# Designing a Nanobody Interface on a Branched-Chain Amino Acid Transport ATPase

F113 is the landmark of this binding site: an aromatic residue on a target loop, followed closely by P115 and L116. Around it lie a helix carrying D120, R123 and L124, the loop residue Y127, and a patch containing H70, L75 and V99. The target is the high-affinity branched-chain amino acid transport ATP-binding protein, whose family uses ATP to power import across a membrane. The binder is a nanobody, numbered sequentially along its chain. Every structure and outcome below is a computer model's judgment of the interface; none was measured in a laboratory. In each trial, a mutant was compared with the incumbent, the best design so far.

Target sequence: MRFDDKRPALDSRQQAVKEKSTDAPLLEVSHLHGRYGQVQVINGISLSVHTGELVALVGGNGAGKTTLLHTLSGLHPPSAGTIRFAGNDITHWPAHRIVTAGICQVPEGRQVFAPLSVEDNLRLGAYRQHHDANWVRKEMERVYHLFPILQERCQQLAGTLSGGQQQMLAIGRALLGRPRLLLLDEPSMGLAPLLVDEIFRVIVELNAEGVTILLVEQNARAALAIAGRGYILETGRIVKTAPAADLLADDDVRRAYLGY

Starting nanobody sequence: QVQLVESGGGLVQAGGSLRLSCAASGRTFDFYVMAWFRQAPGKEREFVAAVTKEEFEIYADSVKGRFTISRDNAKNTVFLQMNSLKPEDTAVYYCAAWELSFGLIGPGEAAYWGQGTQVTVSS

Predicted starting complex, target first:
């Protein structure tokens, strides 16, 4: 079932009118340019993400995916263009202010506090939410429901987890940051197929529960299979955007990215 | 470069108190997590307490209620106040610190470790 296609109780004209007051994009990127060293890597990228969406950004190595995410997270300043989030111009905000506003990035790889337990890794993700103990407790329970292996190993040192389990922990820790927008940087990279399926199942479940997600992946088939919309990124440019189903059926996309 | 130097260890009788300090130096202090670990003879290093830049504190169960971690960001220093000490607390205590990761709420680099300070609790 498509996320924008609901049963009649949601789609009446009267209900749609009330929802228009919140139709502005949560994230709006306009003509963004960025450099890595002296090399222009981001070449006029425009994209948007609306609250509640699961949007895929797909492209090969060197397309600019990580540079784009670092720019959105305030780790890498843009050279031109604008970034708006939740109605604010965040283009030149420092990273800590962007995180406080609700943009949380789960980076490529399995970046965990290796000498701390699973539970302590999760608790550290809630450092900006510590004043709301009830919310933190409930969100910890939700993370353990999403990733039962983390609950089973909650006292185990994070460094002794498998790579797939460390990826689950990194995602869970980001959820404790109370994200309004979750940025996922190639969460399936380096994982066995069964673990890839599990990670994507959890991404679908998170989005179904209302988490807004920008999923950046090289695995175009898997990402587009779960997303509502997609962007194809090549050489620092968006070369195509469409509903994910249309991208999966697109002959050029199929030949270039889907293995046909 | 960053250096972590612990101090305040020593010999104390059971039921007593000690206050450990760890000074971070080298550049502007911007660690997001600072922590204390300990290693008793013949045992693996274990977590004691951690504190974030926003002063969110986490404790190992074995020290909750007895130990308090704190930090002074202006002085680049983290402290561990250890009360109601037990012989089981005897260990070398190590300071550790992490910078902000690319994920903005996780580690970005390997931990920096101090050289340790001995704490001995006699019965």
């Amino acid at each position: 079932m498509r996320f924008d296609d609901k049963r009649p109780a949601l789609d009446s004209r009267q209900q749609a009118v009330k929802e228009k007051s919140t139709d502005a994009p949560l994230l709006e990127v306009s003509h963004l340019h960025g450099r890595y060293g002296q090399v222009q890597v981001i070449n006029g990228i425009s994209l948007s993400v609306h609250t509640g969406e699961l949007v895929a950004l797909v492209g090969g190595n060197g397309a600019g995916k990580t540079t784009l995410l670092h720019t959105l997270s305030g780790l890498h300043p843009p050279s031109a263009g604008t970034i708006r989030f939740a109605g604010n111009d965040i283009t030149h905000w420092p990273a800590h202010r962007i995180v406080t506003a609700g943009i949380c990035q789960v980076p490529e790889g399995r970046q965990v506090f290796a000498p701390l337990s699973v539970e302590d890794n999760l608790r550290l993700g809630a450092y900006r939410q510590h004043h709301d103990a009830n919310w933190v407790r409930k969100e910890m329970e939700r993370v353990y429901h999403l990733f039962p292996i983390l609950q089973e190993r909650c006292q185990q040192l994070a460094g002794t987890l498998s790579g797939g389990q460390q990826q689950m922990l990194a995602i869970g820790r980001a959820l404790l940051g109370r994200p309004r927008l979750l940025l996922l940087d190639e969460p399936s990279m380096g994982l066995a197929p069964l673990l890839v399926d599990e990670i994507f199942r959890v991404i679908v479940e998170l989005n179904a529960e209302g988490v807004t997600i920008l999923l950046v992946e090289q695995n175009a088939r898997a990402a587009l299979a779960i997303a509502g919309r997609g962007y194809i990124l090549e050489t620092g440019r968006i070369v195509k955007t469409a509903p994910a189903a249309d991208l999966l059926a697109d002959d050029d996309v199929r030949r270039a990215y889907l293995g046909y | 470069q960053v250096q972590l130097v612990e101090s305040g260890g020593g010999l104390v009788q059971a039921g007593g108190s000690l206050r450990l300090s760890c000074a971070a130096s080298g550049r502007t202090f911007d660690f997001y997590v600072m922590a204390w670990f300990r290693q008793a003879p013949g045992k693996e290093r274990e977590f004691v307490a951690a504190v974030t830049k926003e002063e969110f504190e986490i404790y190992a169960d074995s020290v909750k209620g007895r130990f308090t971690i704190s930090r002074d960001n202006a002085k680049n220093t983290v402290f561990l106040q250890m009360n109601s000490l037990k012989p089981e607390d005897t260990a070398v205590y190590y300071c550790a610190a992490w910078e902000l990761s690319f994920g903005l709420i996780g580690p970005g680099e390997a931990a920096y470790w101090g050289q340790g300070t001995q704490v001995t609790v006699s019965s």

1. With V33L/T52V/I105V in place, the target was predicted to be engaged better than by the incumbent, here the starting design. The mutant became the new incumbent. Position 33, in CDR1, touched the target's F113 and L124 both before and after the mutation. Position 52, in CDR2, likewise stayed against Y127. In CDR3, I105 had packed against Y127 and A174 and formed a backbone hydrogen bond to R173, whereas V105 made only slight contact with R173. The binder also shifted, with F56 gaining L124 and E54 losing its packing on Y127. V33L added hydrophobic bulk and T52V removed a polar group, changes that may suit these nonpolar contacts, but the three mutations cannot be credited separately.

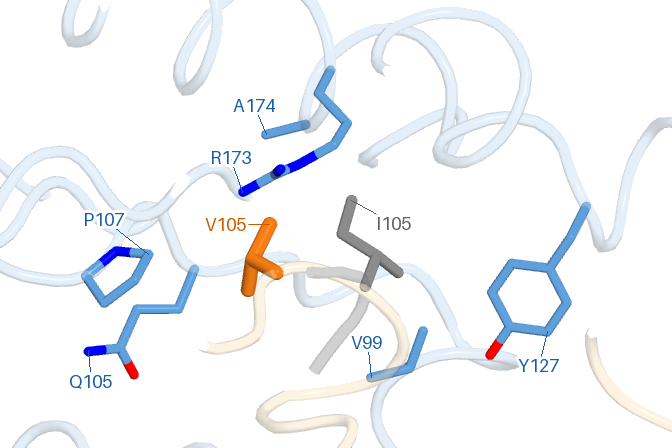
I105V, with the old side chain in gray, the new one in orange and target residues in blue, including Y127, R173 and A174. Each close-up shows one of several predicted models, with close polar atoms joined by dashes; the text goes by what most predictions agree on, which may be fewer bonds.

2. A change was made to the binder: W98G. The predicted outcome for binding was a decline, and a large one, so the incumbent stayed. W98, in CDR3, had packed against the target's F113 and P115. G98 kept no steady contact with the target. The pose also moved, and the binder's F102 lost its packing on the target's P107. Glycine has no side chain with which to replace a broad aromatic surface, which probably accounts for much of the loss.

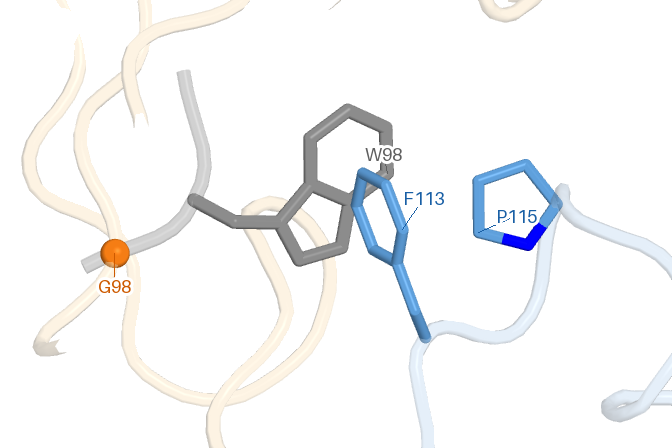
W98G, shown with the target's F113 and P115.

3. Looking at L33W, the predicted binding verdict was strongly unfavorable, and the incumbent was kept. This CDR1 residue packed on the target's F113 and L124 as leucine, and it still did so as tryptophan. The differences appeared elsewhere: the pose shifted, and F102 in CDR3 lost packing on the target's H70, Q105 and P107. The much larger tryptophan was perhaps too bulky for this position, disturbing the fit of the rest of the binder even though its own contacts survived.

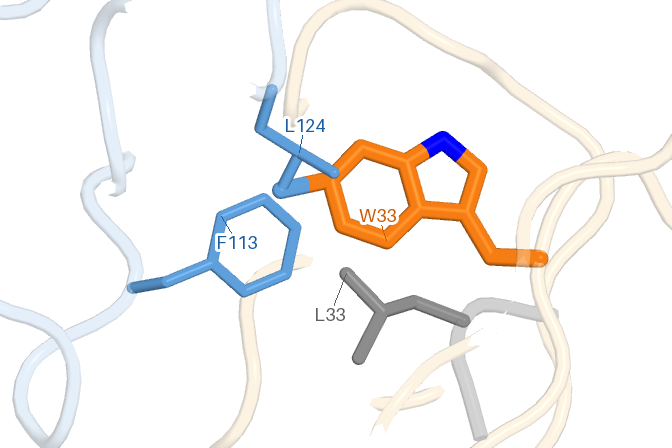
L33W, shown with the target's F113 and L124.

4. For the E55D/G108M/E109W mutant, binding to the target probably persisted about unchanged, and the incumbent was retained. In CDR2, E55 had made slight contact with the target's H130 and H131, while D55 formed a hydrogen bond to H131. In CDR3, G108 had shared a backbone-to-backbone hydrogen bond with V112, while M108 packed on V112 and F113. E109 had no steady contact, and W109 only grazed Q111. Against these gains, F102 lost packing on the target's H70 and P107. The gains and losses may have roughly offset one another, though the joint test cannot show how much each mutation mattered.

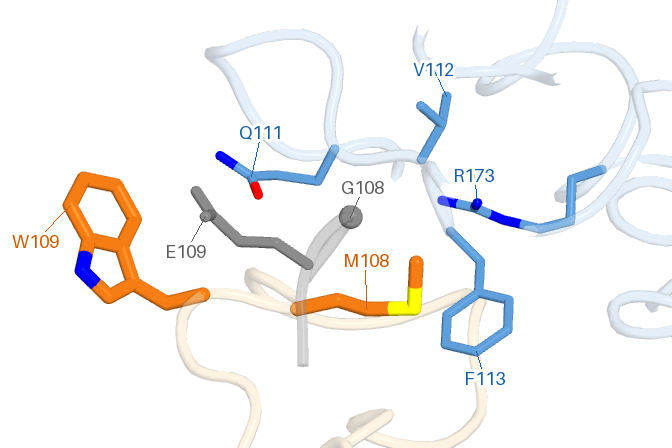
G108M and E109W, with the old binder laid onto the new pose, near the target's Q111, V112, F113 and R173.

5. E55V/F102L/G103M was likely, relative to the incumbent, close to neutral for binding the target, so the incumbent did not change. V55, in CDR2, packed on the target's H130, where E55 had made only light contact. In CDR3, F102 had packed on H70, S73, L75, Q105 and P107, while the smaller L102 packed on S73 and V99. G103 had lightly touched V99 and Y127, and M103 instead lightly touched Q105 and P107. Leucine kept a hydrophobic side chain at position 102, which may have limited the cost of losing the aromatic ring. The accompanying mutations could also have masked a cost.

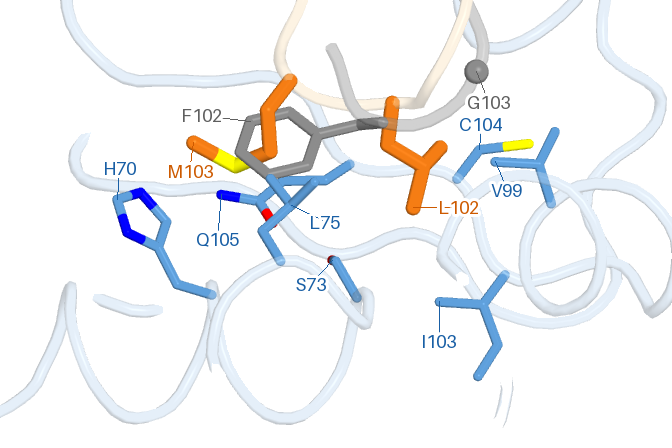
F102L and G103M, shown with target residues including H70, S73, L75, V99 and Q105.

6. In the presence of L104G, binding to the target was predicted to be essentially unaffected, and the incumbent remained in place. L104, in CDR3, had made only slight contact with the target's G125 and R173. G104 made similarly slight contact with V99. Since the leucine side chain was contributing little contact in this pose, its removal probably left little to lose.

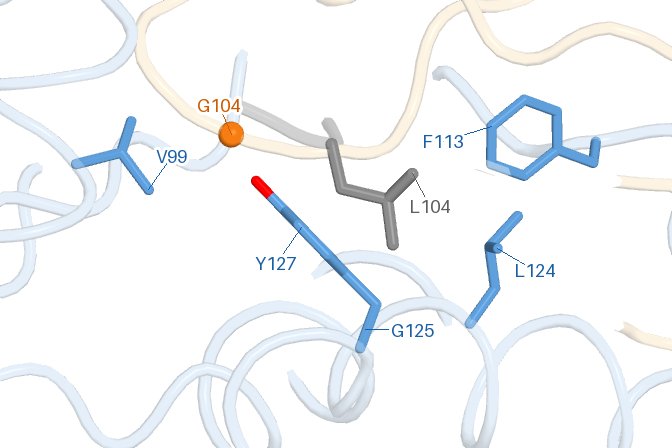
L104G, shown with the target's V99, F113, L124, G125 and Y127.

7. With P107I in place, the target was predicted to be engaged about as well as by the incumbent, which was therefore kept. The binder's P107, in CDR3, had lightly touched the target's Q111, V112 and F113. I107 packed on Q111 and on the target's own P107. Elsewhere, F47 gained packing on P115, I58 on L116, and L100 on Y127. Both proline and isoleucine are nonpolar, which may explain why the exchange was tolerated. The contacts do not explain why the additional packing brought no predicted benefit.

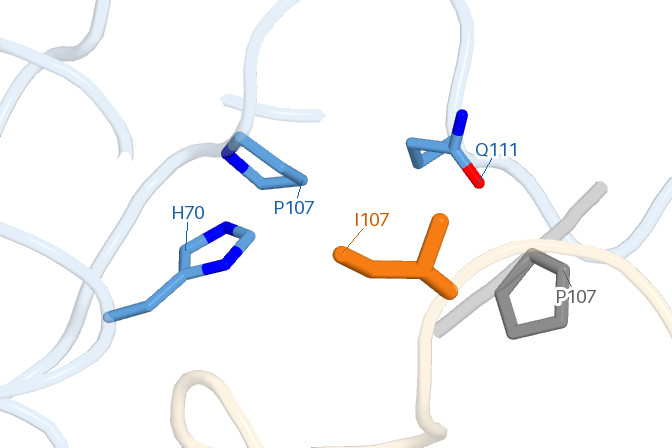
P107I in the binder, shown with the target's H70, P107 and Q111.

8. A change was made to the binder: I58H. The predicted outcome for binding was a decline, and the incumbent stayed. I58, in CDR2, had packed on the target's D120 and L124. H58 packed on L116 and D120 and formed a hydrogen bond to D120, but it gave up L124. Elsewhere, E55 gained H130 and L100 gained Y127, while F56 lost H130. A more polar side chain probably suited the hydrophobic part of this contact less well, and the new hydrogen bond did not make up the difference.

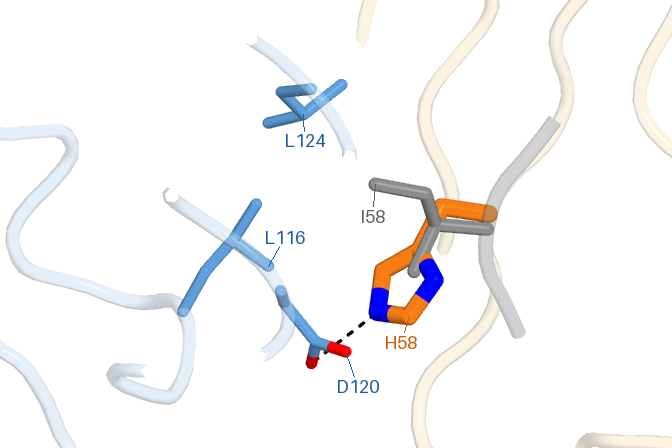
I58H, shown with the target's L116, D120 and L124.

9. Looking at L33Y/G106Y/E109Y, the predicted binding verdict was strongly unfavorable, and the incumbent was not replaced. In CDR1, Y33 kept the target's F113 and L124 and added L116. In CDR3, G106 had lightly touched Q111, V112 and R173, while Y106 packed on the target's P107 and Q111. Position 109 had no steady contact before or after. The listed contacts therefore do not account for the loss. Added bulk at positions 33 and 106 is one possible cause, but the trial cannot separate them.

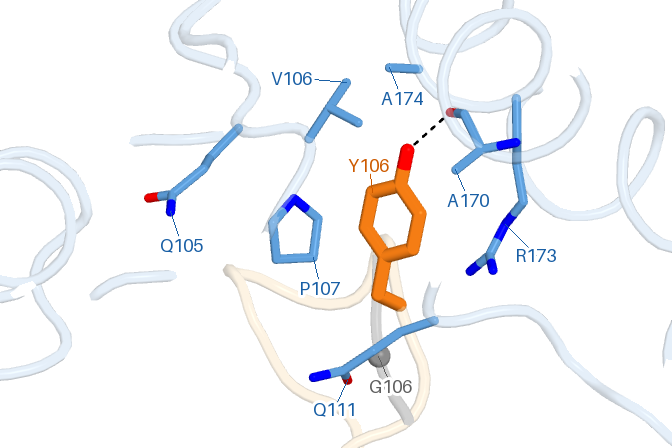
G106Y, shown with target residues including P107, Q111, R173 and A174.

10. For the S101L mutant, binding to the target probably improved, and this mutant became the new incumbent. S101, in CDR3, had no steady contact with the target, and L101 gained only a slight one with L75. Replacing a small polar side chain with a hydrophobic one beside leucine is chemically reasonable, but so light a touch does not fully explain the predicted gain.

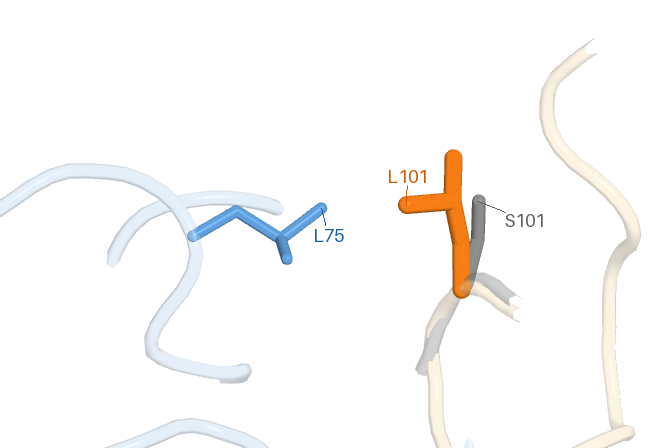
S101L, shown with the target's L75.

11. G103R/G106S/G108S was likely, relative to the incumbent, about neutral for binding the target, so the incumbent was kept. All three positions lie in CDR3. G103 had lightly touched the target's V99 and Y127; R103 packed on A95, H96 and V99, and its backbone formed a hydrogen bond to Y127. G106 had made slight contact with P107, Q111 and R173, and S106 formed a hydrogen bond to R173. Position 108 only grazed Q111 in both designs. In addition, F31 gained Y127, L104 gained the target's C104, and V105 gained L124. The contacts do not show why so many additions yielded no predicted advantage.

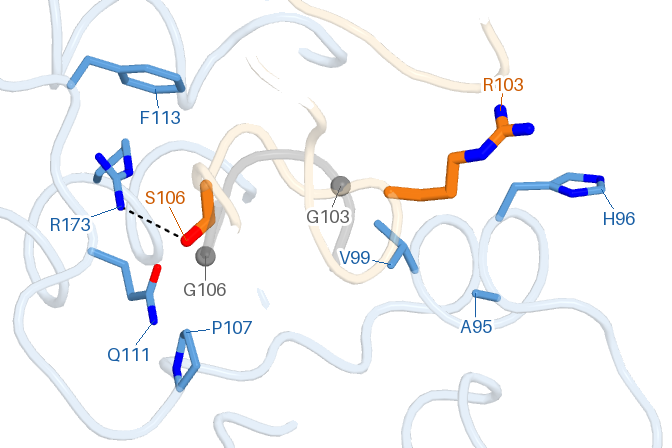
G103R and G106S, shown with target residues including H96, V99, Q111 and R173.

12. In the presence of F102G, binding to the target appeared diminished in the prediction, and the incumbent stayed. F102, in CDR3, had packed on the target's H70, S73, L75, Q105 and P107. G102 only lightly touched V99, I103, C104 and Q105. E55 gained packing on H130. Glycine's lack of a side chain probably cost the binder a substantial hydrophobic contact in this patch.

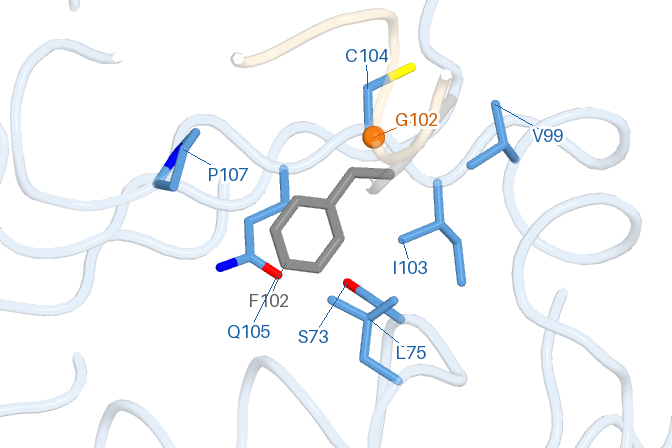
F102G, shown with target residues including S73, L75, Q105 and P107.

13. With V52Y/F56Y/G103I in place, the target was predicted to be engaged far worse than by the incumbent, which was retained. In CDR2, Y52 still packed on the target's Y127, and Y56 still packed on R123, L124, Y127 and H130. In CDR3, G103 had lightly touched V99 and Y127, while I103 formed a backbone hydrogen bond to R173. The pose shifted, and F102 lost S73 and Q105. Added bulk at position 52 or 103 may have disturbed the fit, but no single mutation can be blamed.

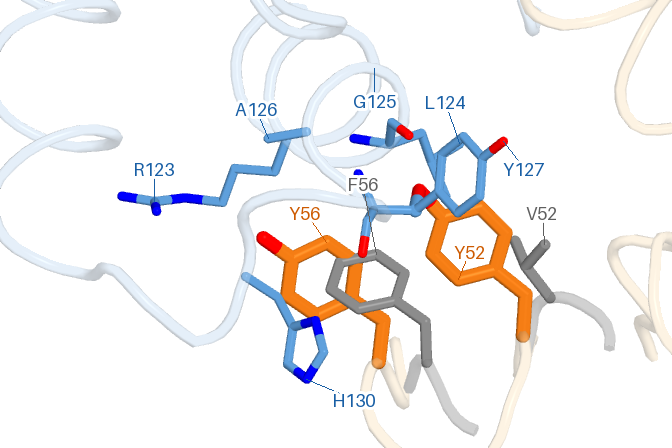
V52Y and F56Y, shown with target residues including R123, L124, Y127 and H130.

14. A change was made to the binder: L33F/F56Y/L104F. The predicted outcome for binding was a decline, again a large one, and the incumbent stood. In CDR1, F33 kept L124 but lost F113. In CDR2, Y56 kept R123, Y127 and H130, lost L124, and used its side chain to form a hydrogen bond to the backbone of R123. In CDR3, L104 had packed on L124 and Y127, while F104 only grazed Q111. The pose shifted and F102 lost S73. Reduced hydrophobic packing probably contributed, although the share due to each mutation is unknown.

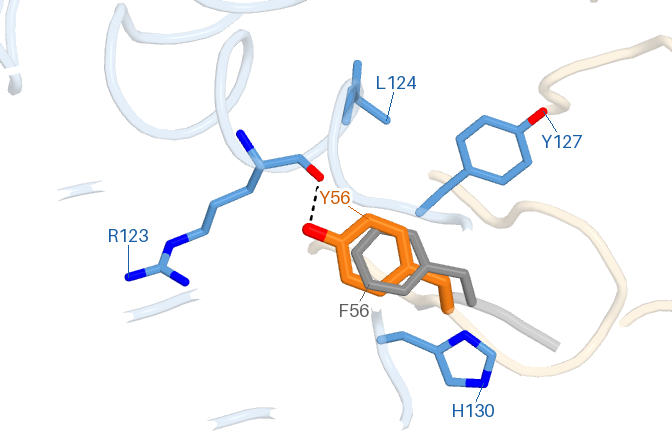
F56Y, shown with the target's R123, L124, Y127 and H130.

The best design overall was therefore the S101L mutant, which also carried V33L, T52V and I105V. It was predicted to bind far better than the starting design, with moderate confidence in its interface.

Final nanobody sequence: QVQLVESGGGLVQAGGSLRLSCAASGRTFDFYLMAWFRQAPGKEREFVAAVVKEEFEIYADSVKGRFTISRDNAKNTVFLQMNSLKPEDTAVYYCAAWELLFGLVGPGEAAYWGQGTQVTVSS

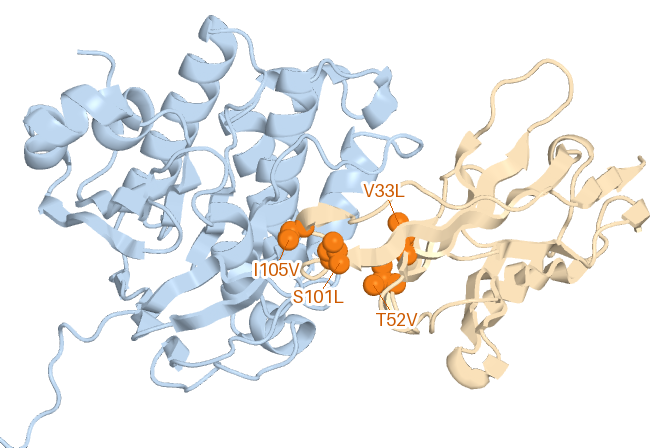
The whole final complex, with the target in pale blue, the binder in pale orange and the side chains that differ from the start as orange spheres.

For this target, the predictions favor a largely hydrophobic binder surface. W98 should be kept to cover F113 and P115, since its loss alone was costly. Position 102 wants a sizeable hydrophobic side chain to fill the patch around L75: glycine was worse, while leucine was tolerated alongside other changes. Position 33 favors leucine. Tryptophan was far worse on its own, and tyrosine and phenylalanine appeared only in combinations that fared badly. Position 58 favors isoleucine over histidine, even near the charged D120.

Other lessons are less certain. Valine at positions 52 and 105 belonged to a favorable combination, and phenylalanine at 56 is the cautious choice because both mutants containing F56Y declined sharply. Leucine at 101 helped for reasons the contacts only partly reveal. Positions 55 and 108 accepted the changes tried, always in combinations, and position 107 accepted isoleucine. Position 104 tolerated glycine before S101L was introduced, but phenylalanine there came with a poor combination. Above all, the predictions advise against removing the large hydrophobic side chains at 98 and 102, adding bulk at 33, or counting on new contacts alone to improve binding.